Nanobody design against a Vandammella animalimorsus alpha-beta barrel protein

The target was a stress responsive alpha-beta barrel domain-containing protein from Vandammella animalimorsus.

Target sequence: MQLHIVLMAFHATPSDELQQHIDTAFRRMPALCEGLLRYELVKNHSSTSAQYSHALLSVFASPGHLSAYRVSPEHDALMQLLKPHVREIVVLDTPWPASLSTLPA

Starting nanobody: QVQLVESGGGLVQAGDSLRLSCAASGRDFSRYDMGWFRQAPGKERERVASIDYNGEYTDYADSVKGRFTISRDNAKRTLYLQMNTLKPEDTAVYYCAAANKLGDFYWGQGTQVTVSS

Backbone model:
Amino acid sequence: MQLHIVLMAFHATPSDELQQHIDTAFRRMPALCEGLLRYELVKNHSSTSAQYSHALLSVFASPGHLSAYRVSPEHDALMQLLKPHVREIVVLDTPWPASLSTLPA
Amino acid sequence: QVQLVESGGGLVQAGDSLRLSCAASGRDFSRYDMGWFRQAPGKERERVASIDYNGEYTDYADSVKGRFTISRDNAKRTLYLQMNTLKPEDTAVYYCAAANKLGDFYWGQGTQVTVSS
């Protein structure tokens, strides 16, 4: 399994309407992409690095599935929606840590 | 900033083989995940195969597994699709696509593959 985390900083706090549109676009992705096991857009509640107000938390079945996702038209459509609003992203890609597999489901 | 040009399409008979090529221009070819897509008349564009930036991981649509092979040569800035045992249902315009980790995404112009029975 492959862990894919994306921290996002927006130019300005998204309006409620924009936030709802973004939530809908992210929520559709698991049905459109093969091997996408977990896919959650979350808000950052930390006071440290609060400029990164949102994060994608995702788990892919393999690095190949993550690669296929990145080169998909569905992912491109999502990036085009975000691009005018997102100032900066930080990406972490790592093999799924064995220690996390011991957590309750 | 990246341009993709497909070649190798044509008219063939069922059971034949074809090799498609996608030549990339621009910098940083080795930073792009790549894929082949196809679109038949009246149908939506569908993924055929994908390959990661260094060629380590591949993925295939079920309809082409065992018949098609995606590969890349980063030194030549070229993506390939070897298509064996072609069927009439493989008839489509084939597109090359490239994406990097920053969300940049590029399509080629397409090459026609026609498989007659």
């Amino acid at each position: 399994m492959q862990l894919h985390i994306v921290l996002m900083a927006f130019h300005a706090t998204p309006s409620d309407e924009l936030q709802q549109h973004i939530d809908t676009a992210f929520r559709r992705m698991p049905a459109l992409c093969e091997g996408l096991l977990r896919y959650e857009l979350v808000k950052n509640h930390s006071s440290t690095s609060a400029q990164y107000s949102h994060a994608l938390l995702s788990v892919f079945a393999s690095p190949g599935h993550l690669s296929a996702y990145r080169v998909s038209p569905e992912h491109d459509a999502l990036m085009q929606l975000l691009k005018p609003h997102v100032r900066e992203i930080v990406v972490l890609d790592t093999p799924w840590p064995a220690s996390l597999s011991t957590l309750p489901a | 900033q990246v341009q993709l040009v497909e070649s190798g399409g044509g008219l063939v008979q069922a059971g034949d083989s074809l090799r498609l090529s996608c030549a990339a221009s621009g910098r940083d070819f080795s930073r792009y995940d790549m894929g082949w897509f196809r679109q038949a008349p009246g149908k939506e564009r569908e993924r055929v195969a994908s390959i990661d930036y260094n060629g380590e991981y591949t993925d295939y649509a079920d309809s082409v597994k065992g018949r098609f092979t995606i590969s890349r040569d980063n030194a030549k800035r070229t993506l390939y699709l070897q298509m064996n045992t072609l069927k009439p249902e493989d008839t489509a315009v084939y597109y090359c696509a490239a994406a990097n980790k920053l969300g940049d995404f590029y399509w080629g112009q397409g090459t026609q593959v026609t498989v007659s029975s």

The site covered the largely helical stretch from target P63 to K83, plus nearby loop and strand residues. Numbering runs sequentially along each chain, without an antibody scheme. All structures and effects came from computation, and none was measured. Each round mutated the running best, initially the starting nanobody, and was compared with it.

Round 1. S50R and Y57W changed CDR2, where S50 lay against target A68 and Y57 against target P63 and G64. Predicted affinity fell. R50 hydrogen-bonded to the target backbone at A68 and V71, while W57 traded target P63 for A68. Burying a charged arginine may have cost more than its bonds repaid.

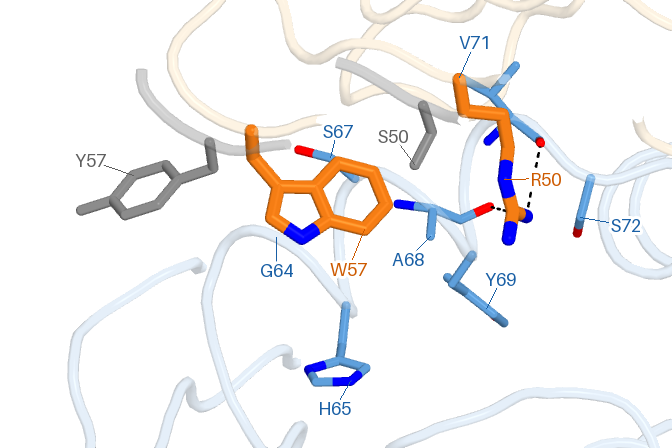
S50R and Y57W near target G64, A68 and V71, with old side chains gray, new ones orange and target residues blue. Only one of the repeated predictions is pictured each time, with dashes for its possible hydrogen bonds; the text goes by what most predictions agree on, which may be fewer bonds.

Round 2. S50V and Y57H replaced the same residues beside target A68, P63 and G64. The calculation favored the pair, which joined the running best. V50 touched target S67 and A68, H57 kept P63, and framework R47 gained a salt bridge to target E34. A compact nonpolar valine plausibly suited the surface around A68, though neither mutation was tested alone.

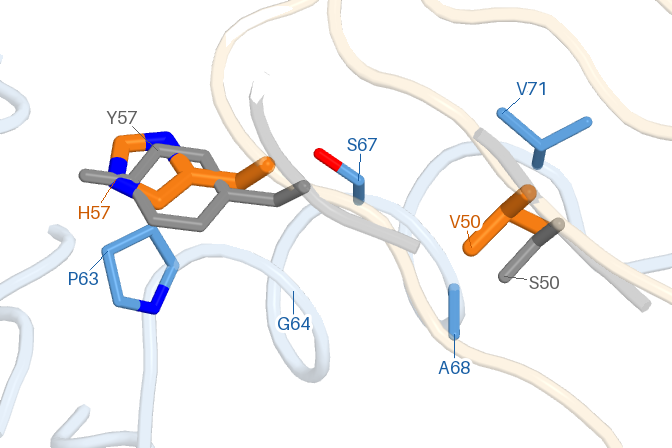
S50V and Y57H near target P63, S67 and A68.

Round 3. H57Y restored tyrosine against target P63, and N100G removed a CDR3 side chain that grazed target R70. The pair was computed to be unfavorable. Y57 still touched P63, and G100 made no lasting contact. Binder R47 lost its salt bridge and K101 left target V91, perhaps because glycine loosened the loop.

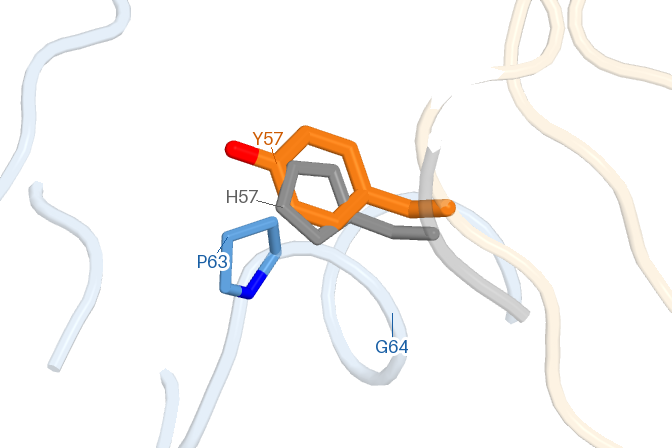
H57Y beside target P63 and G64.

Round 4. A99I and G103V enlarged two CDR3 residues: A99 sat against target R70 and V71, and G103 brushed target M79. Predicted affinity fell sharply. No reliable binding mode emerged, suggesting that at least one position lacked room for a branched side chain.

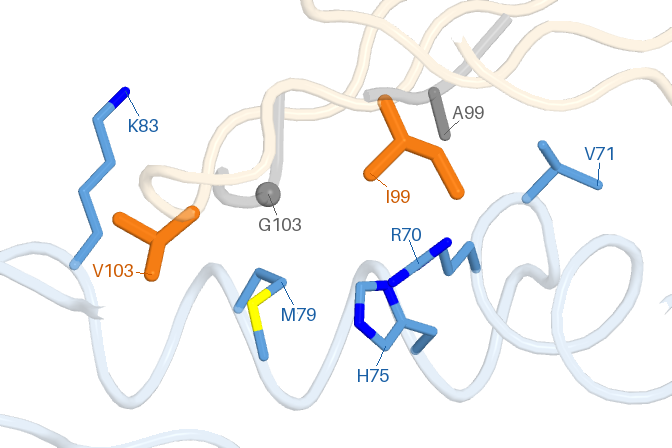
A99I and G103V near target R70, V71 and M79.

Round 5. D52H and N100Y altered residues that only skimmed target S67 and R70, respectively. The calculation disfavored them. Both rings stayed peripheral. Binder L102 gained target contacts, but D33 lost its hydrogen bond to target S67 and K101 its salt bridge to target D93, losses that may have outweighed the gain.

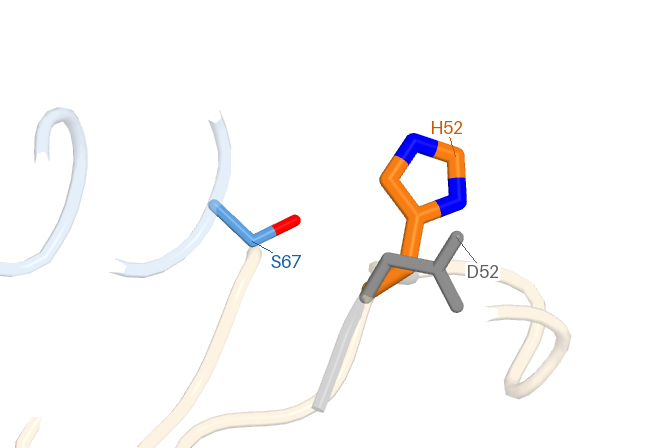
D52H beside target S67.

Round 6. D33Y replaced the CDR1 aspartate that hydrogen-bonded to target S67 and formed a salt bridge with R70; A99Q lengthened the alanine against target R70 and V71. The result was computed to be strongly unfavorable. The complex could not be modelled with confidence, possibly through lost charge pairing, crowding or both.

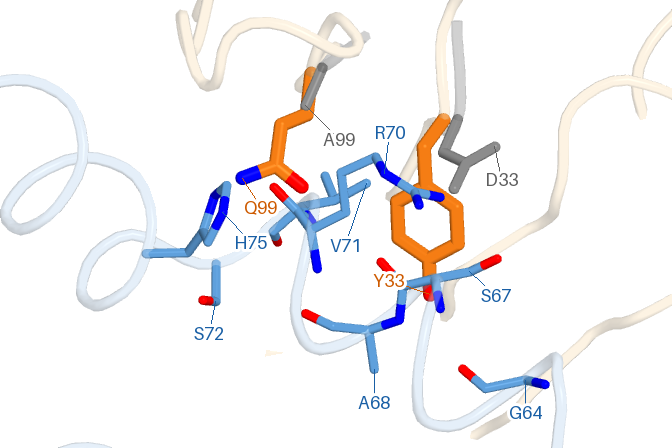
D33Y and A99Q, overlaid on the earlier pose, near target S67, R70 and V71.

Round 7. D59Y replaced a CDR2 aspartate touching target G64, and K101T shortened a lysine that contacted target R70, V91 and D93. Predicted affinity rose, and both mutations were carried forward. Y59 hydrogen-bonded to target E34 and lay against H65 and A68, while T101 kept only R70. The pair probably added packing while removing like charges near target E34 and R70.

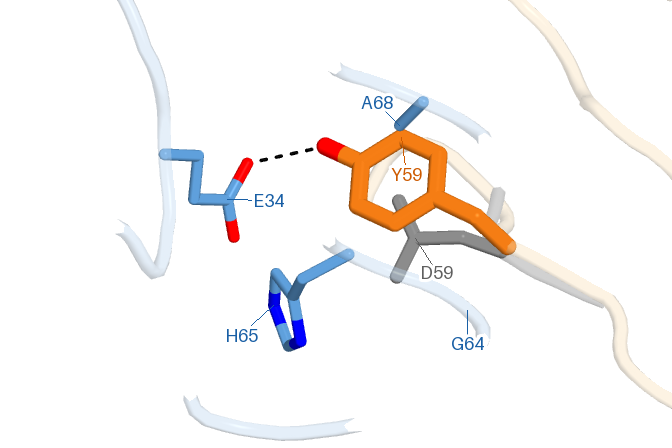
D59Y among target E34, G64, H65 and A68.

Round 8. D33N neutralized the partner of target S67 and R70, while A99D put an acid where alanine met target R70 and V71. The calculation strongly disfavored this. It gave no dependable placement, so an acid at 99 apparently could not stand in for the one at 33.

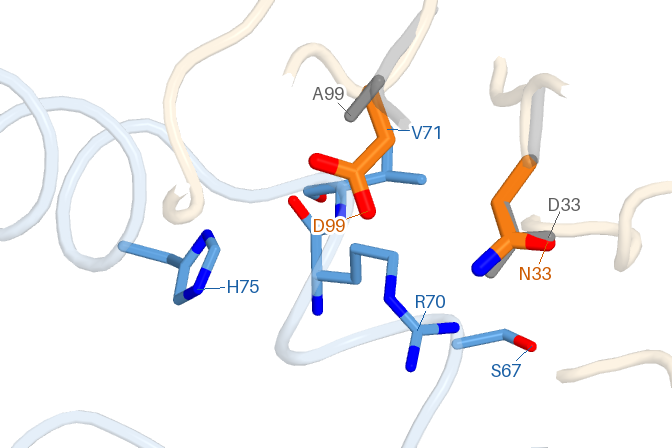
D33N and A99D, overlaid on the earlier pose, near target S67, R70 and V71.

Round 9. Y59D removed the tyrosine bound to target E34, H65 and A68, and F105R replaced a CDR3 ring resting on target V71, S72 and D76. Predicted affinity dropped steeply. D59 touched only target G64, while R105 hydrogen-bonded to the target backbone at V71 and S72. Those bonds seemingly could not replace two aromatic contacts.

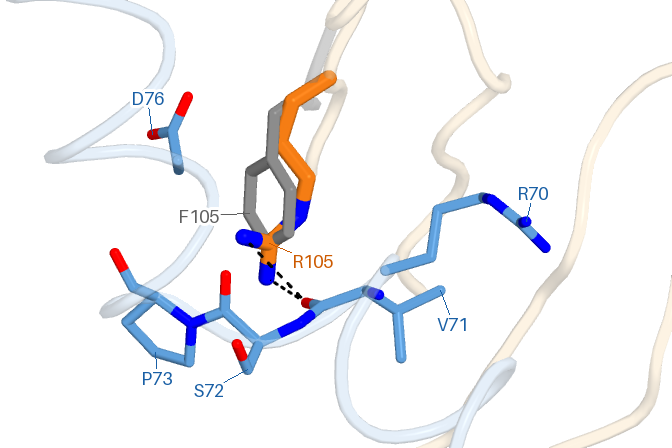
F105R near target V71, S72 and D76.

Round 10. H57Y and T101Y placed tyrosines where the binder touched target P63 and R70, respectively. They were computed to be unfavorable. Y57 kept P63, but Y101 only grazed target R70 and I89, suggesting that the ring fitted less closely than threonine.

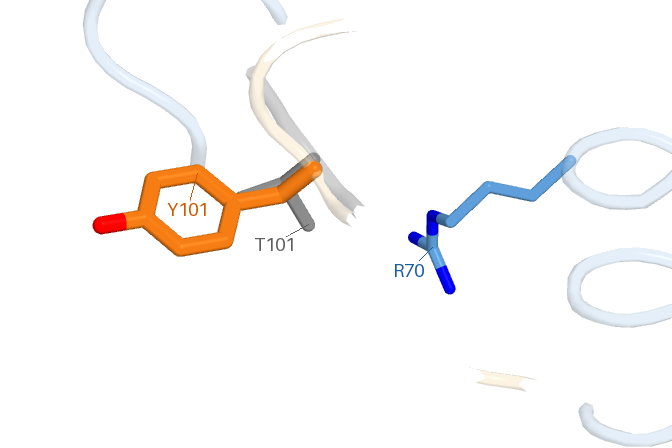
T101Y beside target R70.

Round 11. D33N changed the aspartate bound to target S67 and R70, and T58G trimmed a CDR2 residue that brushed target G64. A large fall in predicted affinity followed. N33 lost both the hydrogen bond and the salt bridge, while G58 stayed marginal. Asparagine resembles aspartate in shape, so the missing charge was the likelier cause.

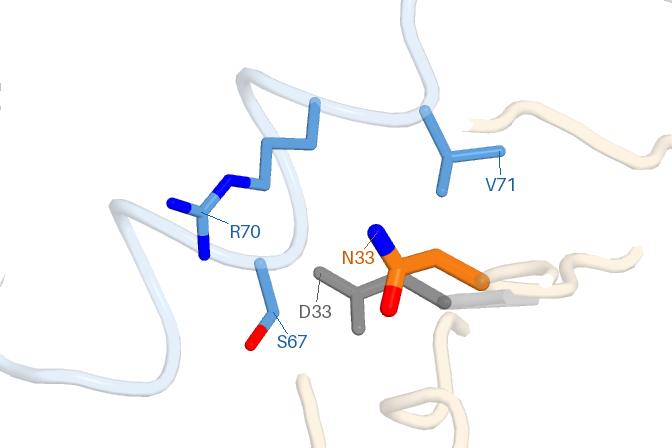
D33N near target S67, R70 and V71.

Round 12. Y59H exchanged the ring contacting target E34, H65 and A68, and L102I changed a CDR3 leucine that skimmed target M79. Predicted affinity was essentially unchanged, and the running best stayed. H59 preserved the E34 hydrogen bond and similar packing, while I102 met target I89. Either polar ring seemed to suit position 59.

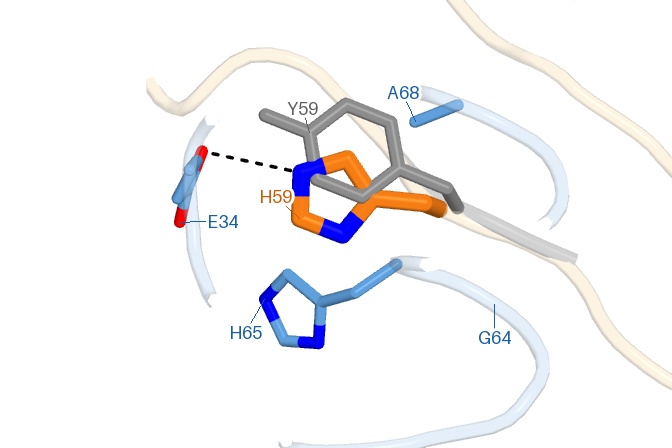
Y59H among target E34, G64, H65 and A68.

Round 13. G35Y enlarged a CDR1 glycine that grazed target V71, and F105R replaced the ring on target V71, S72 and D76. The pair was heavily disfavored by the calculation. No credible complex resulted. Since R105 had allowed one in round 9, crowding by Y35 may have contributed.

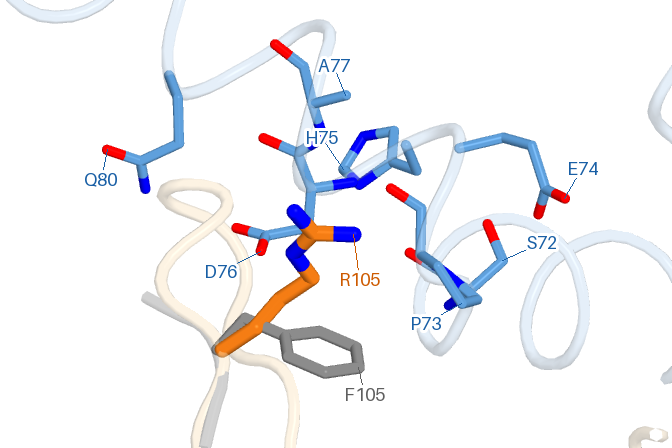
F105R, overlaid on the earlier pose, near target S72, P73 and D76.

Round 14. D33F replaced the acid paired with target S67 and R70, and Y59K replaced the ring beside target E34, H65 and A68. Predicted affinity fell markedly. The binder's position became uncertain; lysine could in principle pair with E34, but apparently did not make up for the lost acid and ring.

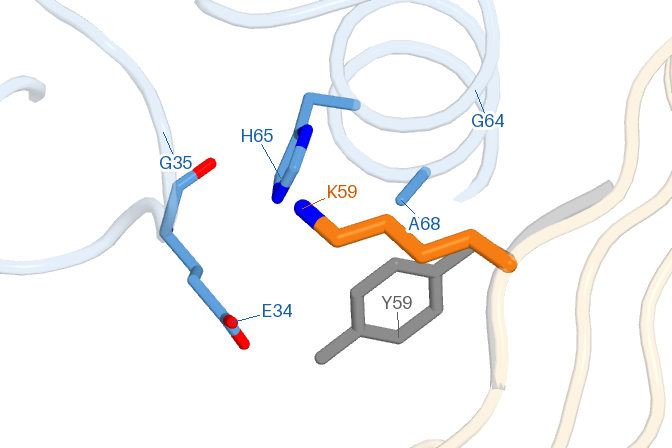
Y59K, overlaid on the earlier pose, near target E34, H65 and A68.

Round 15. D33S and T101A shortened two residues touching target R70, the first also bonded to S67. This was computed to be highly unfavorable. S33 merely brushed target V71, A101 grazed target I89, and binder A99 also left R70. Losing its hold on that arginine probably accounted for the result.

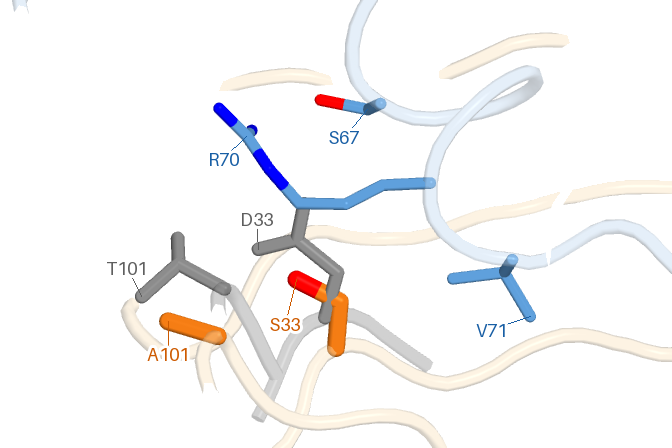
D33S and T101A near target S67, R70 and V71.

Round 16. T101D and G103E added acids to CDR3, where T101 touched target R70 and G103 skimmed target D76, M79 and Q80. The calculation favored them, and the variant became the running best. D101 formed a salt bridge with R70 and touched target V91, while binder L102 settled against target M79, L82 and K83. E103 had no persistent contact, so the added salt bridge and packing were the likelier explanation, though E103 may have reshaped the loop.

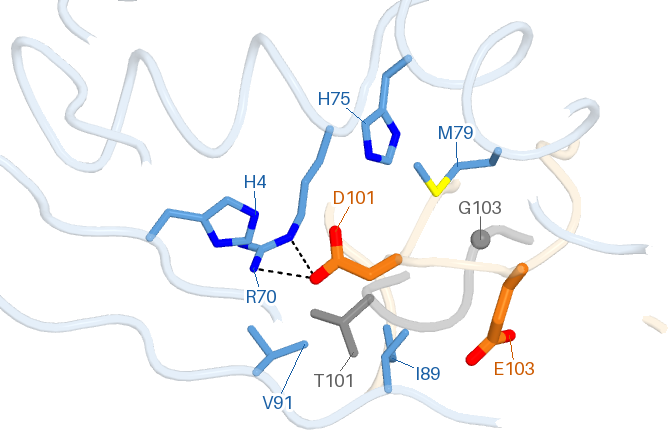
T101D and G103E near target R70, M79 and V91.

Round 17. A97L enlarged a CDR3 alanine that brushed target V71, and L102K replaced the leucine nestled among target M79, L82, K83, V86 and I89. Predicted affinity fell. L97 reached V71, but K102 kept only I89, and binder D104 lost its salt bridge to target K83. Lysine probably suited this mostly nonpolar patch poorly.

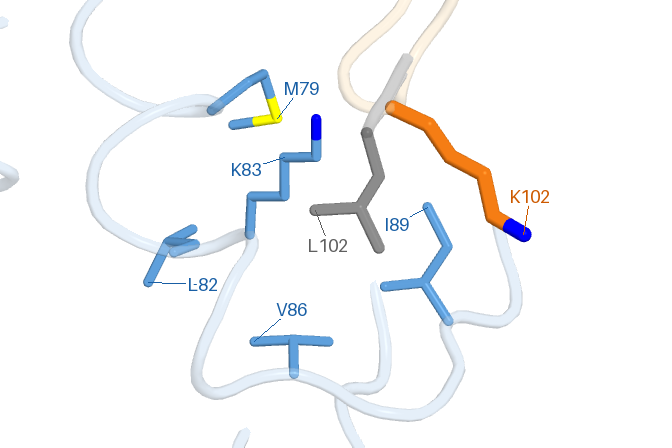
L102K near target M79, L82, K83, V86 and I89.

The best design came from round 16 and carried S50V, Y57H, D59Y, K101D and G103E relative to the start. Its interface was modelled with confidence, and its predicted affinity was far higher than the starting nanobody's.

Final nanobody: QVQLVESGGGLVQAGDSLRLSCAASGRDFSRYDMGWFRQAPGKERERVAVIDYNGEHTYYADSVKGRFTISRDNAKRTLYLQMNTLKPEDTAVYYCAAANDLEDFYWGQGTQVTVSS

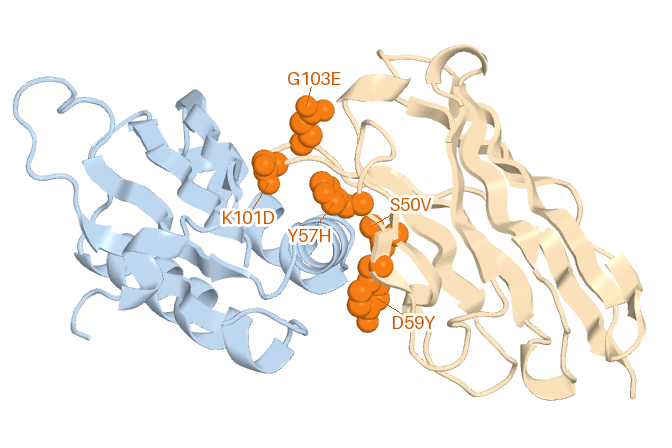
The final complex, with the target pale blue, the binder pale orange and side chains that differ from the start as orange spheres.

Mutations came in pairs, so individual preferences remained inferences. The predictions favored aspartates at binder positions 33 and 101 around target R70, with D33 also hydrogen-bonding to target S67. They favored a polar ring at 59 for target E34, H65 and A68, a compact valine at 50 against target A68 and V71, and histidine at 57 beside target P63. Binder F105 covered target V71, S72 and D76, while L102 occupied the nonpolar patch formed by target M79, L82, V86 and I89, and D104 paired with target K83. The calculation disfavored every variant that replaced D33, enlarged binder G35 or A99, or put a positive charge at 50, 59, 102 or 105.